Client: The target is an ATPase from Paenibacillus, possibly only one domain of it.
Target sequence: MTKQEIVNRLLSLPKEIAVAEESLLQASMQLVSAKEVLQQKEDDLLLGNKIDGKNAEIRAAQMRQNTVSEREILTDNELNLRNEAARLGKCRDELRALQAVSSLLKGDVA
Starting binder, a 92-residue minibinder: MSEEEERKRQQRRQARRQFRRFVEHHGEEILSGDSDDPDGPDTPDEILERFEKIESDEDFLKFLQKLAKRTKDSVAKKSLEIIINVVKGLLQ

Predicted structure:
């Protein structure tokens, strides 16, 4: 990577970080929504007497059977959030690395 | 190719899988509202038949938005909106 490439990357990274921060916020909001949807489904099932098994073990199985799609959406959003956080961390790590390289290059001017 | 293209491809597969499974498990809740569109799907199987013919993210978004608009079941509408938000991100 040349000095010019480092400069260009340092100039572009703040915008990329801002975009990644917005994507992380959106993923966080989607996760909250997915949790709320699952909770509402569980409440609707209980209040509608759809969970009527003889014991707690059977009732837990009924709940799992009736919330498969909502739990899949929740799990996907948990993974999406983790992926967005990792992407933002990668951008921030790159910025730190390039700043350190830039400091070393300044030190060589002596 | 790039990391961003792979990310979008994974999100596209995820959104389509979520929708297919949601129709398979809760297709009747998607159709809970008034059926005032004579050309709209009338059964969960019809939803799936139309969905499987949709190739573009733009057409998929339009299809999802039409379903969400007619859906009166709160959980189904909110689930569709989660999927809609993923598909909107693919079009950015």
């Amino acid at each position: 990577m040349t000095k010019q490439e480092i400069v260009n990357r340092l100039l572009s990274l703040p915008k990329e970080i801002a975009v990644a921060e917005e994507s992380l916020l959106q993923a966080s909001m989607q996760l909250v929504s997915a949790k709320e949807v699952l909770q509402q489904k569980e409440d609707d099932l209980l209040l509608g007497n759809k969970i009527d098994g003889k014991n707690a073990e059977i009732r837990a199985a009924q709940m799992r059977q009736n919330t498969v799609s909502e739990r899949e959406i929740l799990t996907d959003n948990e993974l999406n959030l983790r992926n967005e956080a990792a992407r933002l961390g990668k951008c921030r790590d790159e910025l730190r690395a390039l700043q350190a390289v830039s400091s070393l290059l300044k030190g060589d001017v002596a | 190719m790039s990391e961003e293209e792979e990310r979008k491809r994974q999100q596209r597969r995820q959104a389509r899988r979520q929708f297919r499974r949601f129709v398979e498990h809760h297709g009747e809740e998607i159709l809970s509202g008034d059926s005032d569109d004579p050309d709209g799907p009338d059964t969960p199987d019809e939803i799936l038949e139309r969905f499987e013919k949709i190739e573009s993210d733009e057409d998929f978004l339009k299809f999802l938005q039409k379903l969400a608009k007619r859906t009166k079941d709160s959980v189904a509408k909110k689930s569709l909106e989660i999927i809609i938000n993923v598909v909107k991100g693919l079009l950015q």
All structures and outcomes discussed here are computed by a model, not measured, and real binding may differ.
The starting design is the first incumbent. What happens with Glu3Leu + Arg17Val, both on the binder's first helix?

Consultant: The variant scores far below the incumbent, which stays unchanged. In the incumbent, binder Glu3 forms a salt bridge with target Lys90, and binder Arg17 forms one with target Asp76. Leu3 only grazes Arg87, Lys90 and Cys91, while Val17 finds no lasting partner. Binder Arg7 gains packing on target Glu84, but that does not compensate. The likely reason is that two uncharged side chains replace two charge pairs; the variant cannot say which loss matters more.

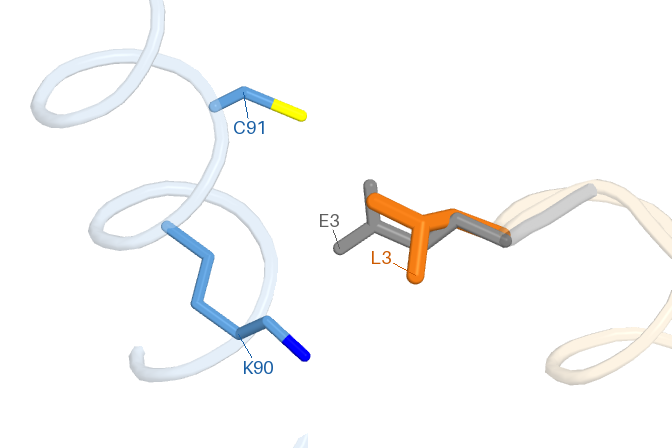
Close-up of Glu3Leu with the old side chain in gray, the new one in orange and target residues Lys90 and Cys91 in blue, the old binder laid onto the new pose. In every panel, a dashed line is a polar contact in that particular model; only those that persist from model to model count as bonds in the text.

Client: Next is Gln14Asp + Arg17Tyr, again on the first helix.

Consultant: This pair is predicted to impair binding severely, so neither substitution is kept. Gln14 packs on target Asp76 and hydrogen-bonds to target Asn80, next to Arg17's salt bridge with Asp76. With both changed, the model finds no arrangement it trusts. Asp14 probably brings a negative charge towards Asp76 just as the positive charge at 17 disappears.

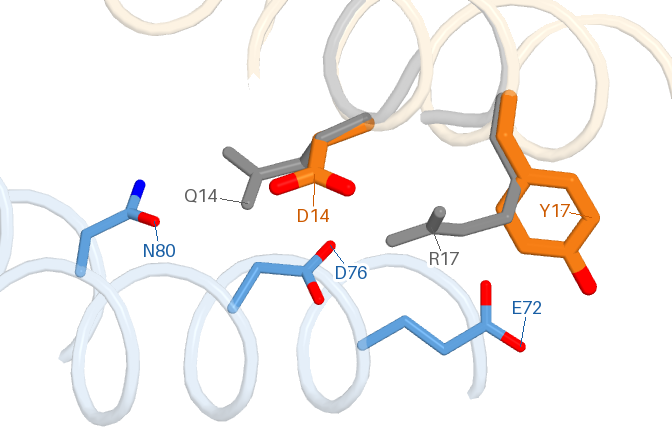
Close-up of Gln14Asp and Arg17Tyr near target residues Glu72, Asp76 and Asn80, the variant laid onto the earlier design's pose.

Client: What about Arg7Tyr + Arg13Glu + His26Asn, all on the first helix?

Consultant: It scores far below the incumbent, and all three are dropped. Arg7 has a salt bridge with target Glu84 and packs on target Arg87, although those two arginines carry like charges. His26 hydrogen-bonds to target Ser69 and Glu70, whereas Arg13 has no steady contact. The variant loses any dependable placement, and its contacts cannot show which substitution is responsible.

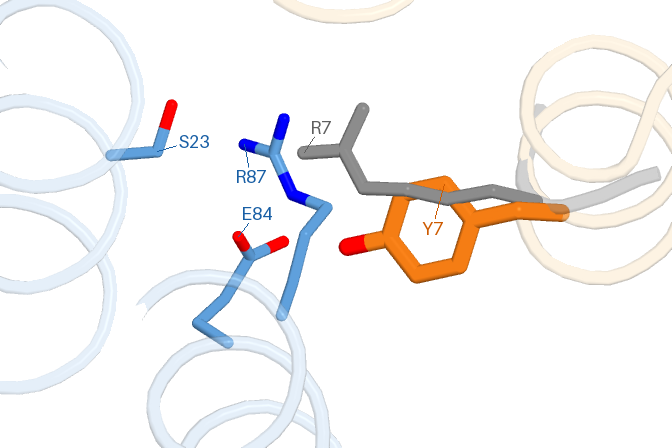
Close-up of Arg7Tyr near target residues Ser23, Glu84 and Arg87, the variant laid onto the earlier design's pose.

Client: Now Glu29Met, near the end of the first helix, + Val86Gln, on the fourth.

Consultant: The variant is predicted to improve binding, and both substitutions enter the incumbent. The contacts don't explain why. Glu29 gives up a salt bridge with target Lys41, and Met29 puts nothing steady in its place. Val86 lightly touches target Gln30; Gln86 touches Gln30 and Asn80, just as lightly. Elsewhere, His26 loses its hydrogen bond to Ser69, and Asn85 loses its own to Gln30.

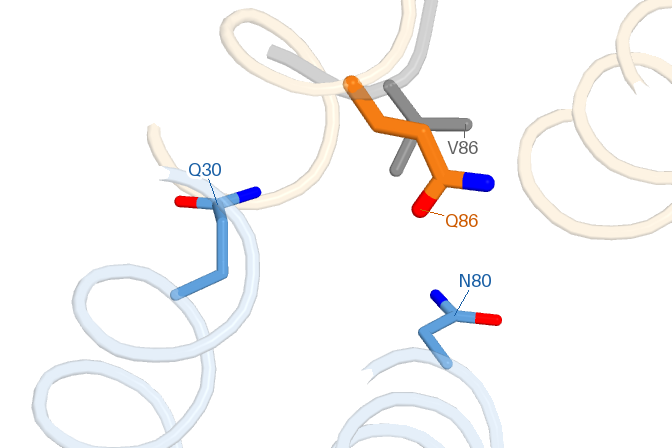
Close-up of Val86Gln with target residues Gln30 and Asn80.

Client: On the fourth helix, how does Val75Pro + Gln86Tyr do?

Consultant: Predicted binding drops sharply, and the incumbent stands. Val75 packs on target Gln40 and Lys41, while Gln86 makes only slight contact with Gln30 and Asn80. Neither new side chain can be placed with confidence. Proline fits poorly within a helix, so Val75Pro may be the more disruptive change, but the two are not tested apart.

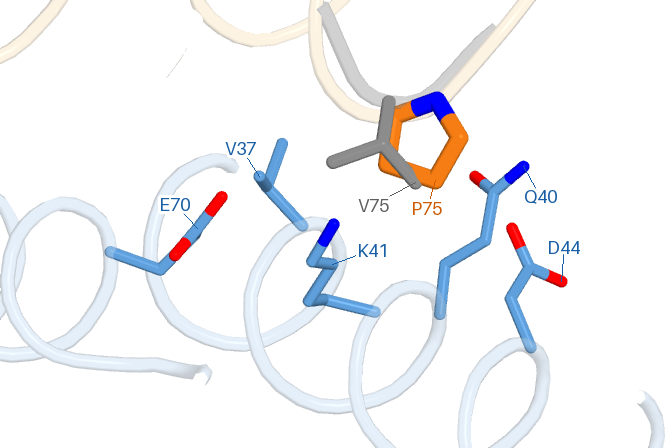
Close-up of Val75Pro near target residues Val37, Gln40, Lys41, Asp44 and Glu70, the variant laid onto the earlier design's pose.

Client: And Phe22Leu + His26Asn, on the first helix?

Consultant: It scores far below the incumbent, so Phe22 and His26 remain. Phe22 only skims target Ser69 and Glu70, and His26 hydrogen-bonds to Glu70. The variant has no reliable pose to compare. Such modest contacts don't account for so large a fall.

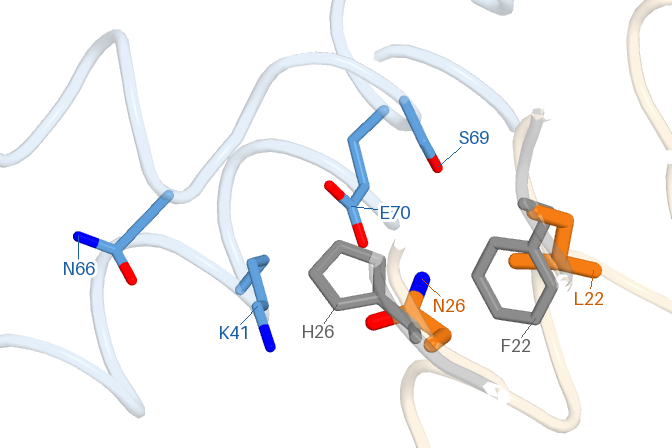
Close-up of His26Asn and Phe22Leu near target residues Lys41, Asn66, Ser69 and Glu70, the variant laid onto the earlier design's pose.

Client: Take Gln18Arg, on the first helix, + Ile82Tyr, on the fourth.

Consultant: Together they are predicted to diminish binding by a wide margin; neither is carried forward. Gln18 packs on target Ile73 and hydrogen-bonds to target Asp76. Ile82 packs among target Ser33, Ala34, Val37 and Ile73, and its backbone hydrogen-bonds to Gln30. The interface is no longer resolved with any certainty. Tyrosine is larger and more polar than isoleucine, so it may not fit that largely nonpolar site.

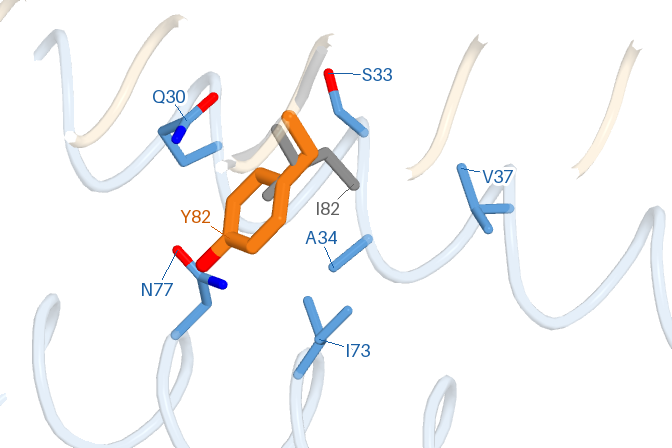
Close-up of Ile82Tyr near target residues Gln30, Ser33, Ala34, Val37, Ile73 and Asn77, the variant laid onto the earlier design's pose.

Client: What does Lys78Thr + Asn85Tyr do, both on the fourth helix?

Consultant: The variant falls far below the incumbent, which is retained. Lys78 packs on target Val37 and hydrogen-bonds to target Gln40; Asn85 has only a faint contact with Gln30. After the change, the model cannot settle the binder's position. Threonine is much shorter than lysine and probably cannot cover both of Lys78's contacts, though Tyr85 may contribute to the fall.

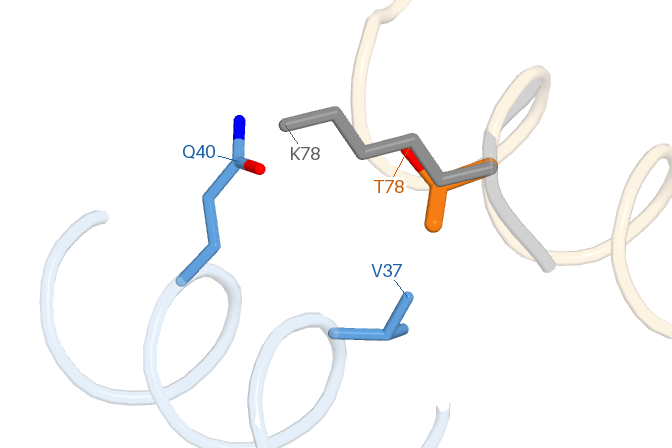
Close-up of Lys78Thr near target residues Val37 and Gln40, the variant laid onto the earlier design's pose.

Client: Then Phe22Ala, on the first helix, + Gly89Lys, on the fourth?

Consultant: This one scores above the incumbent, and both substitutions are adopted. Gly89 touches nothing steadily, whereas Lys89 forms a salt bridge with target Glu84 and a hydrogen bond to target Ser23. Ala22 keeps only a light touch on Ser69. Val75 also packs on Glu70 now, and Asn85 regains its hydrogen bond to Gln30. The new pairing of opposite charges plausibly helps, but the benefit of Phe22Ala is not isolated.

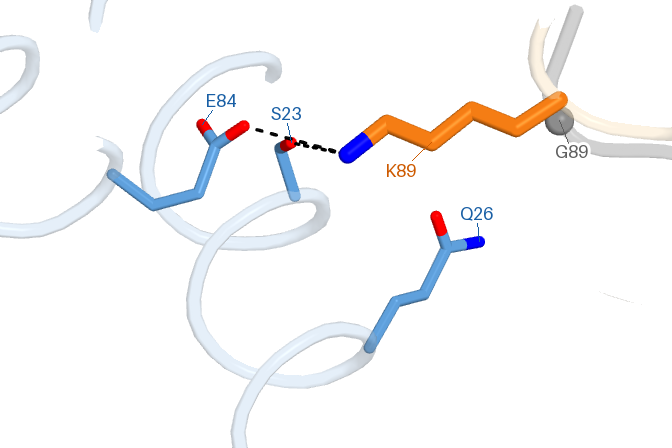
Close-up of Gly89Lys with target residues Ser23, Gln26 and Glu84.

Client: Back on the first helix, what of Gln14Glu + Arg17Phe?

Consultant: A large predicted loss of binding follows, and the incumbent is unchanged. Gln14 packs on target Asp76 and hydrogen-bonds to Asn80, while Arg17 has salt bridges with both Glu72 and Asp76. The variant yields no trustworthy placement. As with Asp14, an acid facing Asp76 probably adds repulsion, and Phe17 cannot supply the missing positive charge.

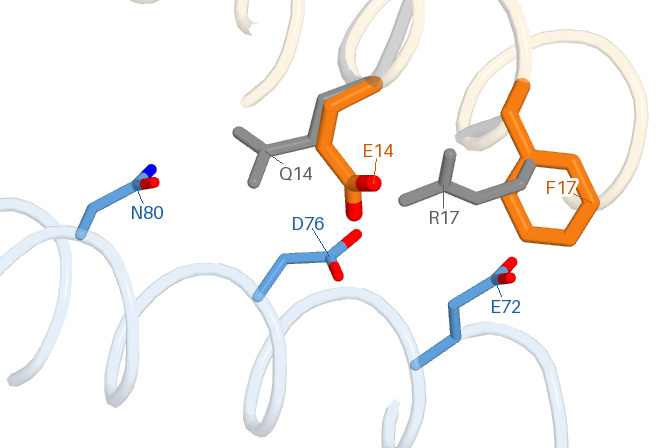
Close-up of Gln14Glu and Arg17Phe near target residues Glu72, Asp76 and Asn80, the variant laid onto the earlier design's pose.

Client: Consider Arg7Tyr + His26Asn + Met29Glu, all on the first helix.

Consultant: The trio is predicted to boost binding and joins the incumbent, returning position 29 to its starting residue. Tyr7 keeps hold of target Glu84 through a hydrogen bond and packs on Glu84 and Arg87. Asn26 hydrogen-bonds to Lys41 as well as Glu70, where His26 reached only Glu70. Glu29 has no steady contact. The added polar contact at 26 may help. Tyr7 and Asn26 also appeared together in the failed variant with Arg13Glu, which puts Glu13 under suspicion, although the rest of the design has changed since.

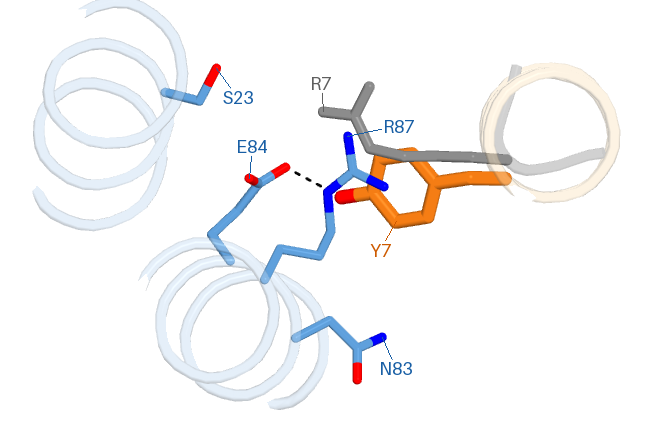
Close-up of Arg7Tyr with target residues Ser23, Asn83, Glu84 and Arg87.

Client: How does Glu4Lys + Arg17Met, on the same helix, compare?

Consultant: It scores level with the incumbent, so the incumbent is kept. Glu4 loses its salt bridge with target Arg87, as expected when lysine replaces an acid. Arg17 loses its salt bridges with Glu72 and Asp76, and Met17 merely brushes Glu72. Gln18 gains packing on Asp76. The contacts don't explain why these losses carry no predicted cost.

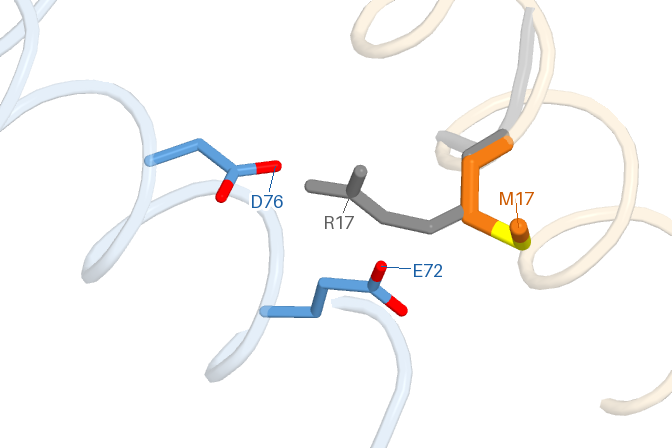
Close-up of Arg17Met with target residues Glu72 and Asp76.

Client: Keep Arg17Met but combine it differently: Gln11Glu + Arg17Met + Gln18Arg.

Consultant: The result is far below the incumbent, and nothing is carried over. Gln11 hydrogen-bonds to target Asn80, Arg17 pairs with Glu72 and Asp76, and Gln18 contacts Ile73 and Asp76. No confident interface replaces these. Since Met17 has just been part of a level result, Glu11, Arg18 or the combination is the likelier cause.

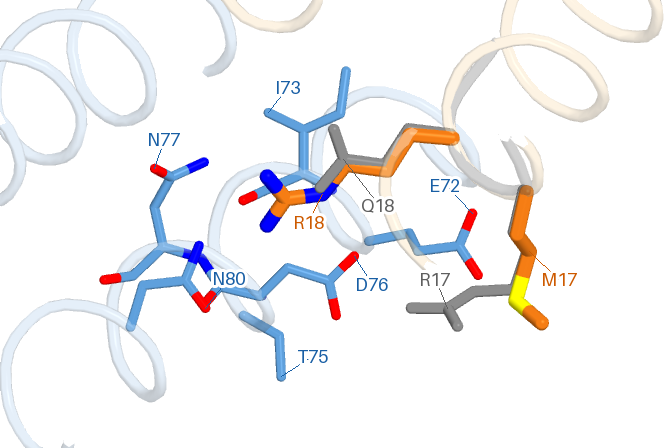
Close-up of Gln18Arg and Arg17Met near target residues Glu72, Ile73, Thr75, Asp76, Asn77 and Asn80, the variant laid onto the earlier design's pose.

Client: What about Tyr7Thr + Gln18Asn, on the first helix, + Val75Ala, on the fourth?

Consultant: Binding is predicted to suffer heavily, and the incumbent holds. The binder shifts on the target, and none of the three new side chains keeps a steady contact. Gone are Tyr7's contacts with Glu84 and Arg87, Gln18's with Ile73 and Asp76, and Val75's packing on Gln40, Lys41 and Glu70. Binder residues Glu4, Gln11 and Arg17 also lose contacts. All three replacements are smaller, so they probably reach less of the target.

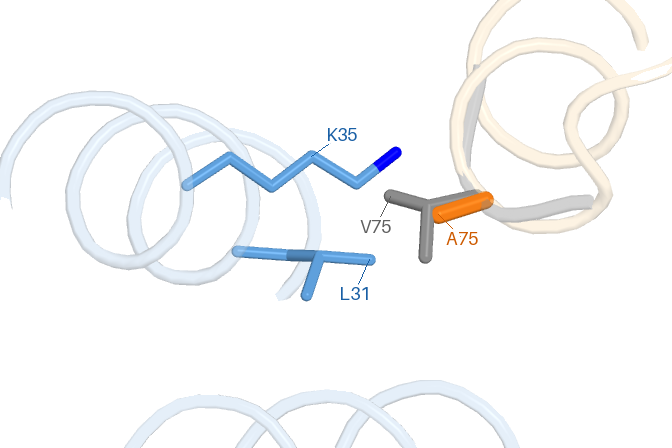
Close-up of Val75Ala with target residues Leu31 and Lys35, the old binder laid onto the new pose.

Client: And Gln18Arg, on the first helix, + Val75Ala + Lys89Asn, on the fourth?

Consultant: It scores below the incumbent, by a clear but not extreme margin, and is set aside. Arg18 is well engaged: it packs on target Ile73, hydrogen-bonds to that residue's backbone and to Asn77, and forms a salt bridge with Asp76. Ala75 still packs on Gln40 and Lys41 but loses Glu70, and Asn89 loses the salt bridge with Glu84. Ser74, Lys78 and Asn85 each lose a hydrogen bond, while Glu29 regains its salt bridge with Lys41. The smaller side chain at 75 may loosen the fourth helix's hold.

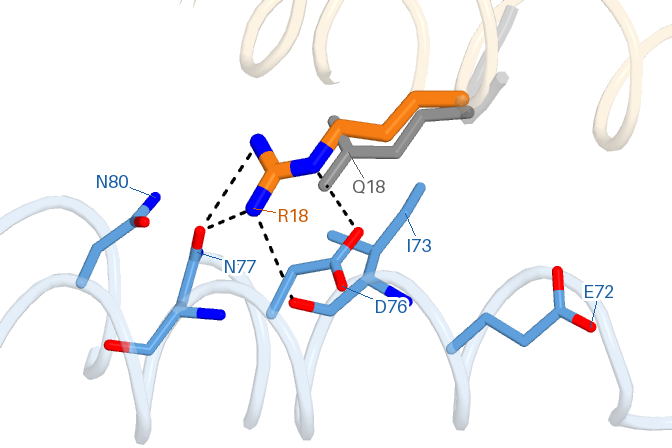
Close-up of Gln18Arg with target residues Glu72, Ile73, Asp76, Asn77 and Asn80.

Client: Now Tyr7Arg + Gln11Leu, on the first helix, + Lys89Met, on the fourth.

Consultant: There is no meaningful predicted change, so the incumbent remains. Arg7 restores the salt bridge with target Glu84 and packs on Arg87, again with like charges close together. Leu11 keeps only a light touch on Asn80. Met89 swaps the salt bridge with Glu84 for packing on target Gln26, and Asn85 loses its hydrogen bond to Gln30. Arginine and tyrosine can both engage Glu84, which may be why position 7 accepts either.

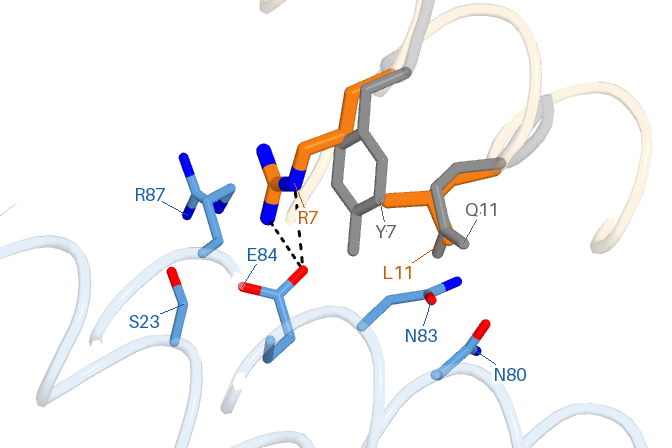
Close-up of Tyr7Arg and Gln11Leu with target residues Ser23, Asn80, Asn83, Glu84 and Arg87.

Client: Which design is the overall best?

Consultant: It is the incumbent formed by Arg7Tyr + His26Asn + Met29Glu. Relative to the start it carries Arg7Tyr, Phe22Ala, His26Asn, Val86Gln and Gly89Lys, and it scores far above the starting design.
Final binder sequence: MSEEEEYKRQQRRQARRQFRRAVEHNGEEILSGDSDDPDGPDTPDEILERFEKIESDEDFLKFLQKLAKRTKDSVAKKSLEIIINQVKKLLQ

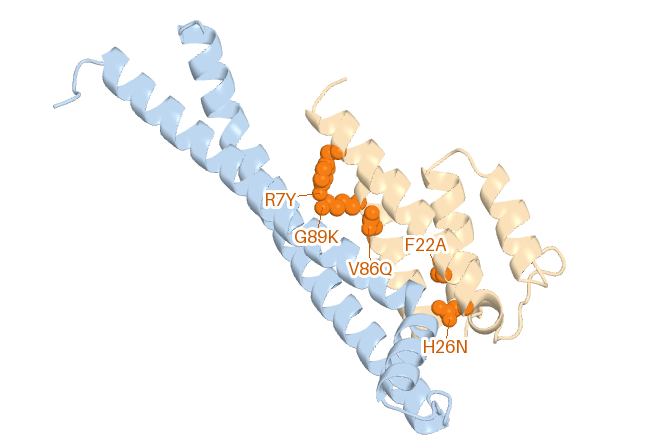
The whole final complex, with the target in pale blue, the binder in pale orange and the side chains that differ from the start as orange spheres.

Client: What does this target want from a binder?

Consultant: The predictions favor two helices with different jobs. The first faces an acidic stretch of the target, and there they favor uncharged, polar Gln14 beside Asp76; both acids tried at 14 came with large falls, though always alongside a change at 17. Arg17 pairs with Glu72 and Asp76. Valine, tyrosine and phenylalanine there all appeared in failed variants, while methionine was level once and failed once, so the charge looks useful but not indispensable. Position 7 favors a side chain that can engage Glu84, either tyrosine or arginine, over small threonine. Gln18 is best left alone, since every variant that changed it scored lower, always with other substitutions present. Asn26 suits the final design, bridging Lys41 and Glu70.

On the fourth helix, the predictions favor valine at 75, with proline and alanine best avoided, and a compact nonpolar residue such as isoleucine at 82. Lys78 appears worth keeping for its reach to Val37 and Gln40. Lys89 adds a salt bridge with Glu84, but methionine in a level variant suggests that it is helpful rather than essential. Most substitutions were tested in combination, so these preferences are leads to test singly, not settled rules.